Designing a minibinder against a bacterial glutaredoxin

A phenylalanine on a loop, just ahead of a cysteine, is the landmark of this site on a glutaredoxin family protein from a Planctomycetota bacterium. Every structure and binding effect described here is computed, and none is measured.

Target sequence: MSIDDAFGQLTPKLQSVSLQVYVSTFCFDCTRLKRLLDAHGIAYETVNISSVAGAAERLERETGKRGVPYVLVNGQHWVRGYHLEQPGRLNPELFVIELASALK

Starting binder, 86 residues: QNPMQRLQQQMQQYSPEELQEAAEQYDDEDFEEFREMFEELYEESPEQALEAALQMAENYIEDGNEDQAKFFYYGIARFLRRQARQ

Modelled complex:
Amino acid sequence: MSIDDAFGQLTPKLQSVSLQVYVSTFCFDCTRLKRLLDAHGIAYETVNISSVAGAAERLERETGKRGVPYVLVNGQHWVRGYHLEQPGRLNPELFVIELASALK
Amino acid sequence: QNPMQRLQQQMQQYSPEELQEAAEQYDDEDFEEFREMFEELYEESPEQALEAALQMAENYIEDGNEDQAKFFYYGIARFLRRQARQ
Repeated sequence: MSIDDAFGQLTPKLQSVSLQVYVSTFCFDCTRLKRLLDAHGIAYETVNISSVAGAAERLERETGKRGVPYVLVNGQHWVRGYHLEQPGRLNPELFVIELASALK
Repeated sequence: QNPMQRLQQQMQQYSPEELQEAAEQYDDEDFEEFREMFEELYEESPEQALEAALQMAENYIEDGNEDQAKFFYYGIARFLRRQARQ
């Protein structure tokens, strides 16, 4: 299954969810993740942990991580946007699989 | 401590070979994107660009993502060397 097909299967479910993409001022994987979401027509809000009060603290408290990007689904479920299995980089295939799991 | 001193201090943790080995996990597109983003911030304020990139590298180290932190250090150093040759 291609990554495009995987995203296509998620699009109906995504119409009813809120996605907040946690980013920082300097973050090239954040740019890649937003580009990936934009390419598939997925709507999201951005939350910049460098400027939004409490955002960095919430991320660390709820995920145990300080790095970005992360996606918060419906204000409740975190999906990582960079992958230690892929030496610290966004892996779009892992991302879409994990996003799909968060939607279940 | 100023951002240049922070960069040098953080890079001292790693040999040049370690930094290059981590950097080899990234392709030319990765380096181009890093340079473009860093250069944009640097043109507004060298101090703020360094602080933002170094803070992200420190966050990645805390997360266990040392390879991306090394990539950041290598990318900053590469950028600064090219600036000095201009």

That landmark is target F26. It and target F28 meet binder helices 3, 4 and 5, flanked by target arginines R32, R35, R66 and R89. Below, target residues are marked as such, and all others are the binder's. Each design is made from and compared with the current lead, initially the starting binder.

Q: D63 hydrogen-bonds to target Y82 and the backbone of target R66 and G67, while D67 grazes target P87. Are D63->N and D67->T harmful or helpful?

A: Predicted to be very harmful. No reliable bound structure emerges. Backbone amides may prefer a charged acceptor at 63, though either mutation could be responsible.

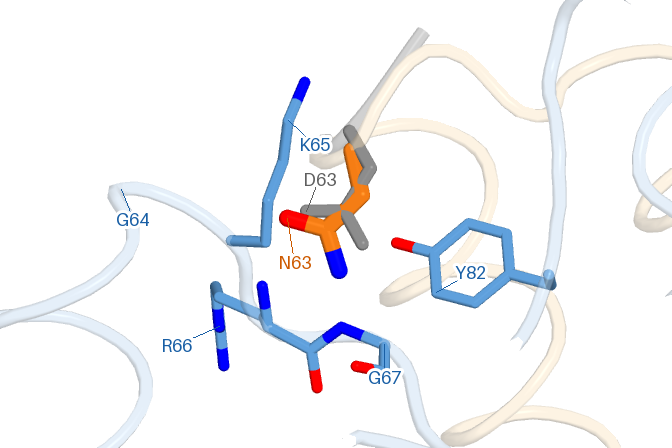
D63->N, laid onto the earlier pose near target K65, R66, G67 and Y82, with the old side chain gray, the new orange and the target blue. Each close-up shows one of several predicted models, with close polar atoms joined by dashes; the text goes by what most predictions agree on, which may be fewer bonds.

Q: Loop residue D30 touches target F28 and pairs with target R32 and R89, and L72's predecessor F72 lies against target F26 and F28. Do D30->N and F72->L tend to improve or spoil binding?

A: They tend to improve predicted binding, and both enter the current lead. The phenylalanine contacts survive. N30 gives up the salt bridges, but D27 and E29 now pair with target R35, which may compensate.

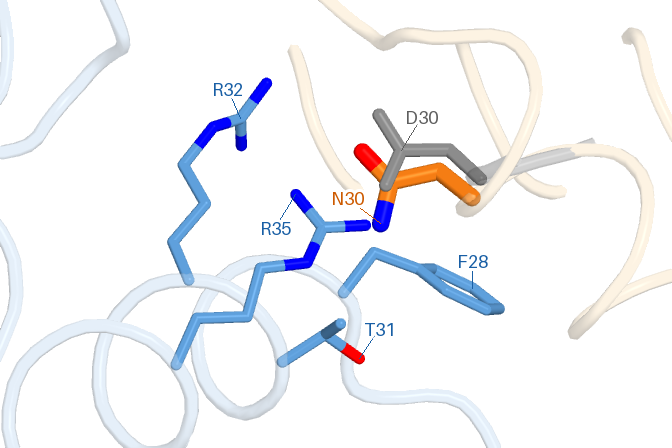
D30->N near target F28, R32 and R35, with the old binder laid onto the new pose.

Q: N59, in helix 4, rests against target R66. Is N59->I likely to strengthen binding?

A: No, it is predicted to be neutral, and is not kept. Isoleucine meets the same arginine, suggesting that this contact needs no amide.

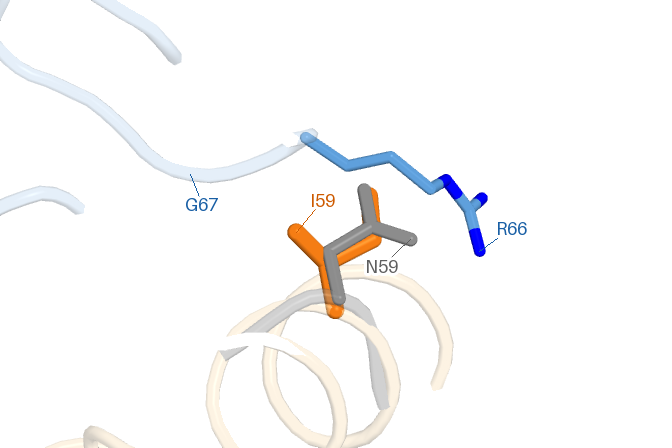
N59->I beside target R66 and G67.

Q: M37, in helix 3, touches target T25 and F26. Verdict on M37->L?

A: Detrimental in the model. The branched leucine reaches the same residues, so the contacts leave the loss unexplained.

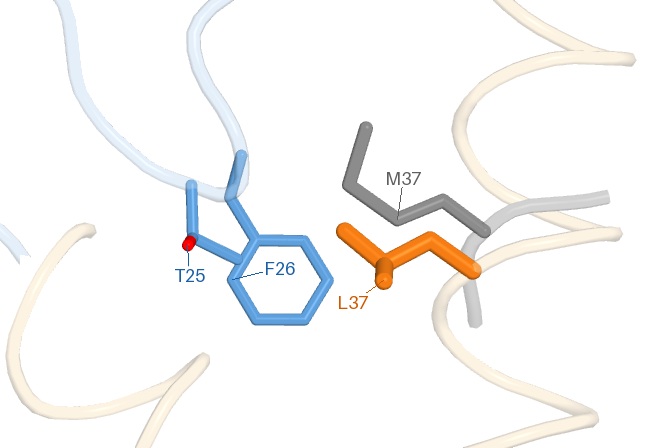
M37->L beside target T25 and F26.

Q: D27 pairs with target R35, N30 touches target F28, Q68 hydrogen-bonds to target F28 and D29, and R85 has no lasting partner. Is binding better after D27->L, N30->D, Q68->N and R85->L, or not?

A: It is predicted to be far worse. Neither leucine engages, D30 pairs with target R32, and N68 bonds to target D29 and R89. Losing D27's salt bridge and the longer glutamine's bonds to the target backbone may outweigh these gains.

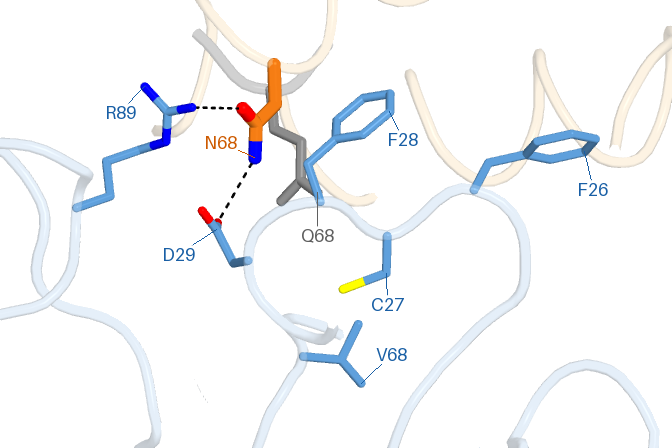
Q68->N among target F28, D29 and R89.

Q: In helix 4, E62 pairs with target R66, and D63 bonds to the backbone of target R66 and G67. Are E62->Q and D63->Q harmful or helpful?

A: Very harmful, by prediction. The binder finds no dependable placement, perhaps because neutral amides poorly replace acids beside target K65 and R66.

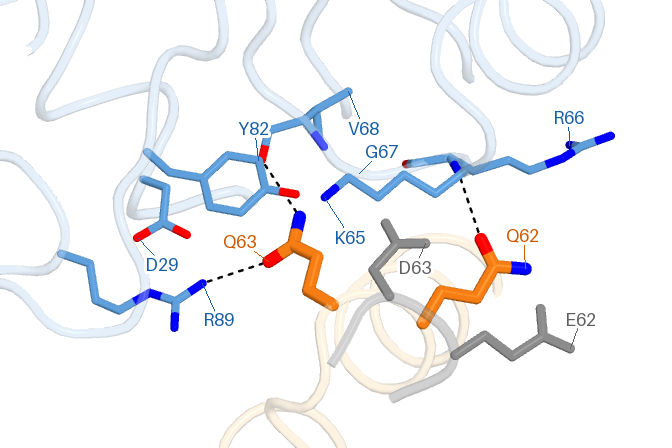
E62->Q and D63->Q near target K65, R66 and G67.

Q: Y26 touches target F28, R32 and R89, F38 meets target F26, A52 grazes that ring, and D63 holds the target backbone. Do Y26->L, F38->N, A52->I and D63->A tend to improve or spoil binding?

A: They tend to spoil predicted binding badly. No convincing complex forms. Lost aromatic packing and lost hydrogen bonds are both plausible causes.

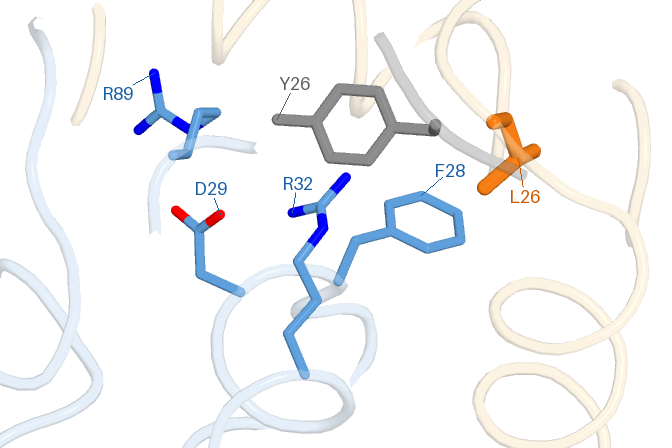
Y26->L near target F28, R32 and R89.

Q: A52 brushes target F26, while loop residue N65 bonds to target D29 and R89 and touches target L84. Are A52->L and N65->Q likely to strengthen binding?

A: No, they are expected to weaken it greatly. L52 meets target T25 and F26, and Q65 shifts to target Y82 and the backbone of target V68. Crowding at 52 or the loss of N65's bonds might be the cost.

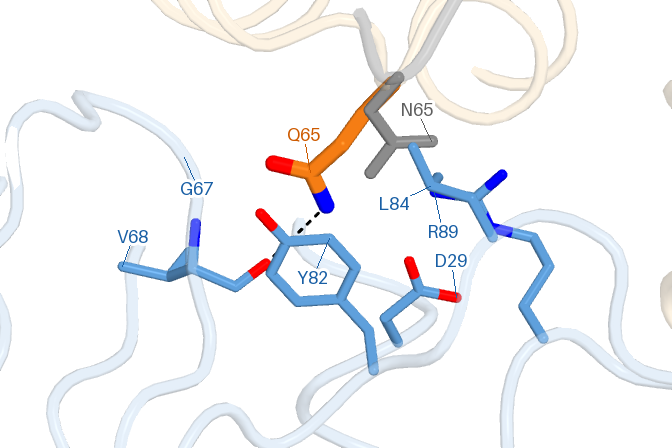
N65->Q among target D29, V68, Y82 and R89.

Q: L41, in helix 3, leans on target F26. Verdict on L41->M?

A: Neutral in the model, so leucine stays. Methionine touches the same ring and seems to offer equivalent nonpolar surface.

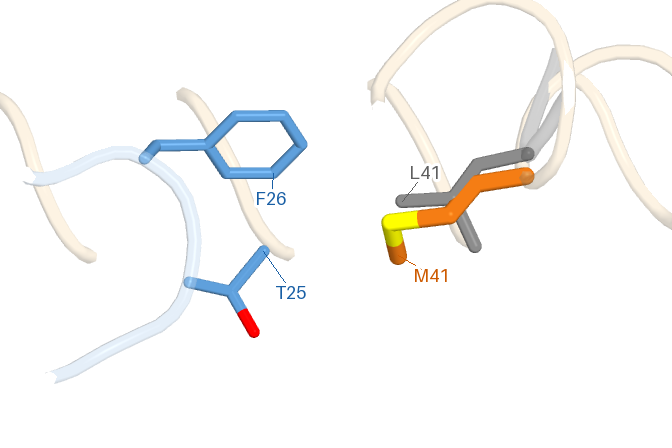
L41->M beside target T25 and F26.

Q: E33 bonds to target T31, while F34, L41 and F71 together cover target F26 and F28. Is binding better after E33->R, F34->I, L41->F and F71->Q, or not?

A: It is computed to be much worse, with no trustworthy bound arrangement. Reshaping the hydrophobic patch while adding positive charge near target arginines probably disrupts the fit.

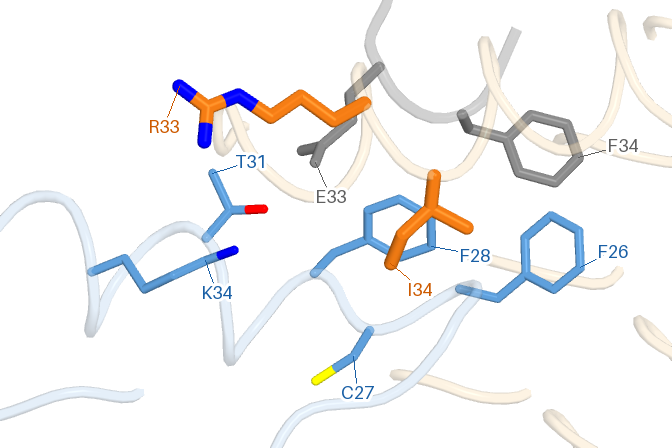
F34->I and E33->R, laid onto the earlier pose near target F26, F28 and T31.

Q: N59 touches target R66, and F71, in helix 5, touches target F28. Are N59->D and F71->Y harmful or helpful?

A: Predicted to be severely harmful. The binder's placement becomes uncertain. Both mutations add polarity at packing contacts, where shedding water may be costly.

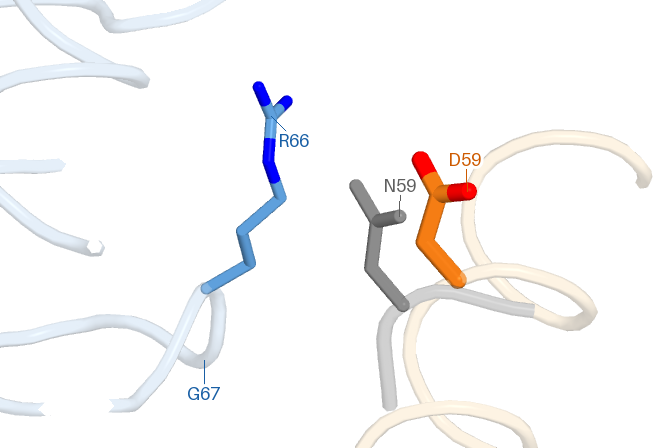
N59->D near target R66 and G67.

Q: N59 and E62 both lie against target R66, E62 forming a salt bridge. Do N59->D and E62->R tend to improve or spoil binding?

A: They tend to spoil it greatly in the model, leaving no credible complex. R62 probably repels the target arginine, and an acid at 59 apparently cannot compensate.

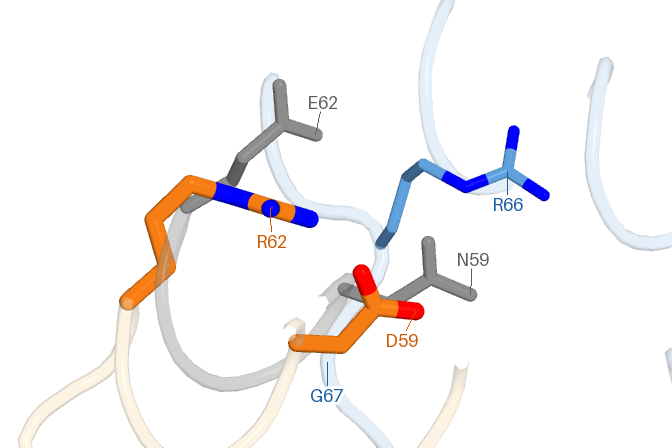
N59->D and E62->R near target R66 and G67.

Q: In helix 4, Q55 has no stable partner and N59 touches target R66. Are Q55->F and N59->I likely to strengthen binding?

A: Yes, that is the prediction, and both join the current lead. F55 reaches target I49 and S50, while I59 stays on target R66. Since N59->I alone is neutral, the new aromatic contact probably supplies the gain.

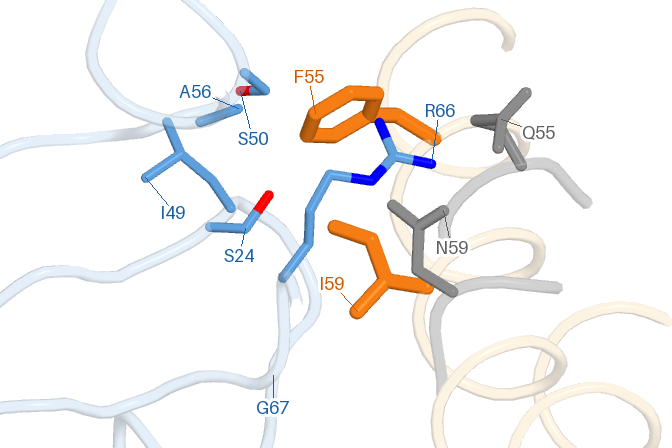
Q55->F and N59->I beside target I49, S50 and R66.

Q: A52 now sits against target T25 and F26, and M56 against target F26, C27 and V68. Verdict on A52->T with M56->S?

A: Detrimental, as modelled. T52 keeps its partners, but S56 trades methionine's packing for a bond to the backbone of target T25, probably leaving a hydrophobic space unfilled.

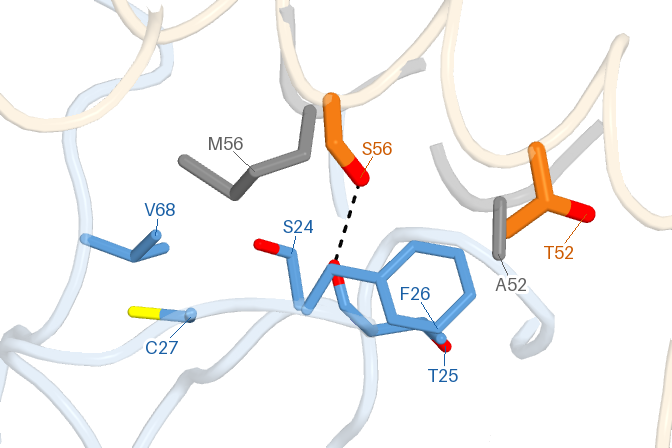
A52->T and M56->S among target T25, F26, C27 and V68.

Q: F71 rests on target F28. Is binding better after F71->L, or not?

A: Better, yes, by prediction, and the current lead takes it. Leucine keeps the contact, while E29 settles against target R35 and Q68 against target R89. The smaller side chain may allow a closer fit.

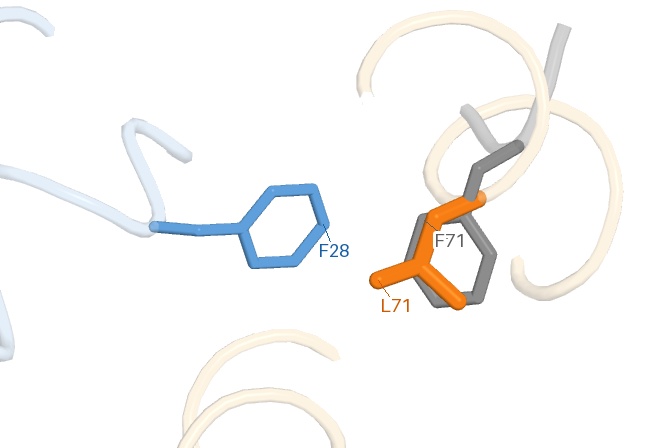
F71->L beside target F28.

Q: Y26 touches target F28, M37 touches target F26, N65 bonds to target R89, and the binder's R35 has no regular partner. Are Y26->M, R35->E, M37->L and N65->Q harmful or helpful?

A: Helpful in the model, and all four are carried forward. The M26 backbone bonds to target R89, Q65 meets target Y82 and L84, L37 stays on target F26, and E35 remains free. New salt bridges from D28 and E29 to target R32 may contribute. No single mutation can be credited, and M37->L alone was unfavorable in an earlier setting.

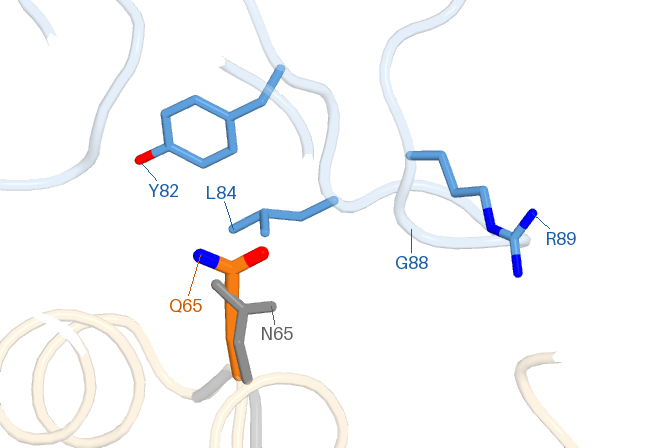
N65->Q among target Y82, L84 and R89.

Q: N30 touches target T31 and bonds to target R35, and I59 lies on target R66. Do N30->K and I59->W tend to improve or spoil binding?

A: They tend to spoil predicted binding severely. W59 adds contacts with target I49, A56 and G67, but K30 sits near target R32, which loses its bridges to D28 and E29. Charge repulsion may outweigh the extra packing.

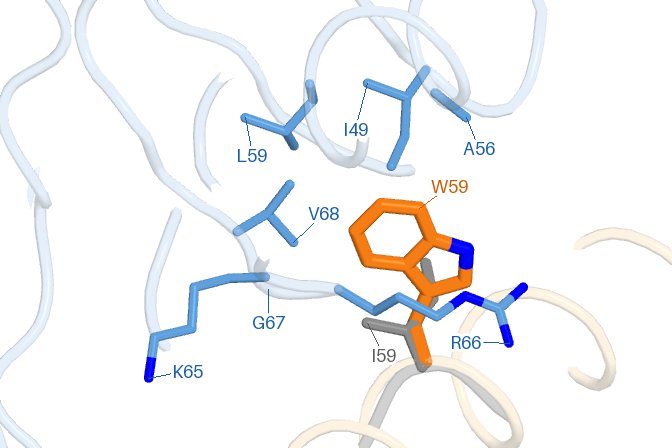
I59->W among target I49, A56, R66 and G67.

Q: L37 presses on target F26. Is L37->V likely to strengthen binding?

A: No, it is expected to weaken it. Valine still touches the ring, but D28 and E29 lose target R32 as E29 gains target R35. The shorter side chain may shift how helix 3 sits.

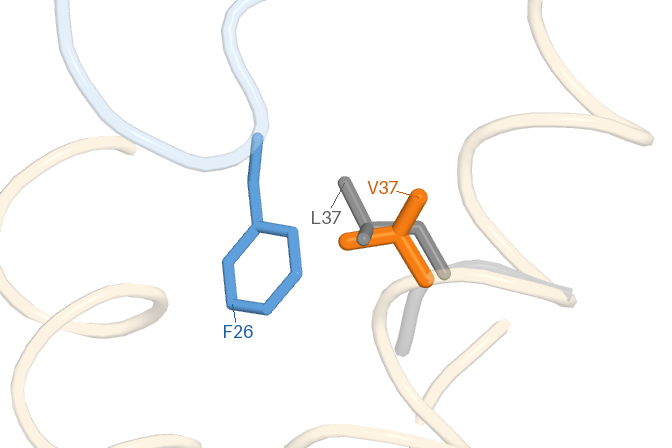
L37->V beside target F26.

Q: E29 pairs with target R32 and R89, E62 pairs with target R66, L37 touches target F26, and A49 skims that ring. Is binding better after E29->R, L37->F, A49->Q and E62->D, or not?

A: It is predicted to be far worse. D62 keeps its bridge and Q49 bonds to target T25, but R29 disengages and F37 only grazes target T31. The charge reversal and lost packing are likely contributors.

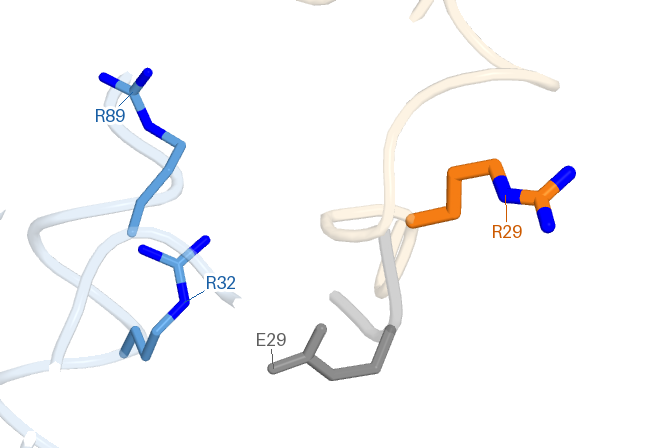
E29->R near target R32 and R89.

The best design carries Y26->M, D30->N, R35->E, M37->L, Q55->F, N59->I, N65->Q, F71->L and F72->L. Its complex is modelled with confidence, and its predicted binding is far better than the starting binder's.

Final sequence: QNPMQRLQQQMQQYSPEELQEAAEQMDDENFEEFEELFEELYEESPEQALEAALFMAEIYIEDGQEDQAKLLYYGIARFLRRQARQ

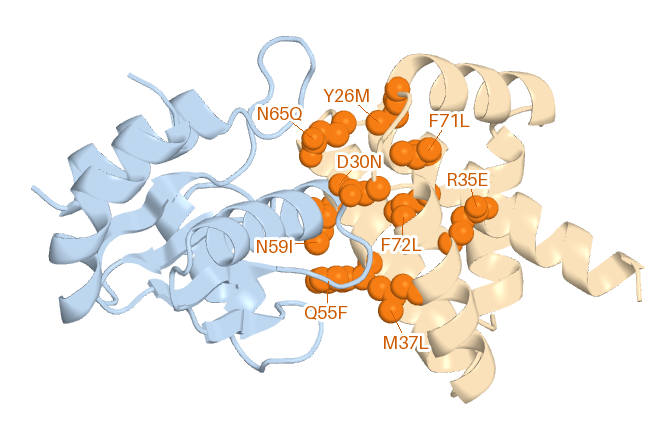
The final complex, with the target pale blue, the binder pale orange and side chains that differ from the start as orange spheres.

The predictions favor a hydrophobic cradle for the target's two phenylalanines. F34, L37, F38, L41, A52, A53 and M56 surround target F26, while F34, Y60, L71 and L72 cover target F28. Leucine outdoes phenylalanine at 71 and valine at 37, and 41 accepts leucine or methionine. A small residue at 52 and a long nonpolar one at 56 appear preferable, and an aromatic at 55 extends the patch to target I49.

Around this core, they favor acids facing the target's basic residues: D28, E29 and E33 toward target R32, R35 and R89, and E58, E62 and D63 toward target K65 and R66. Neutral amides serve at 30 and 65. They argue against replacing D63, placing aspartate at 59, adding polarity to the cradle, or putting positive charge at 29, 30, 33 or 62, although each of these warnings rests on designs with several mutations.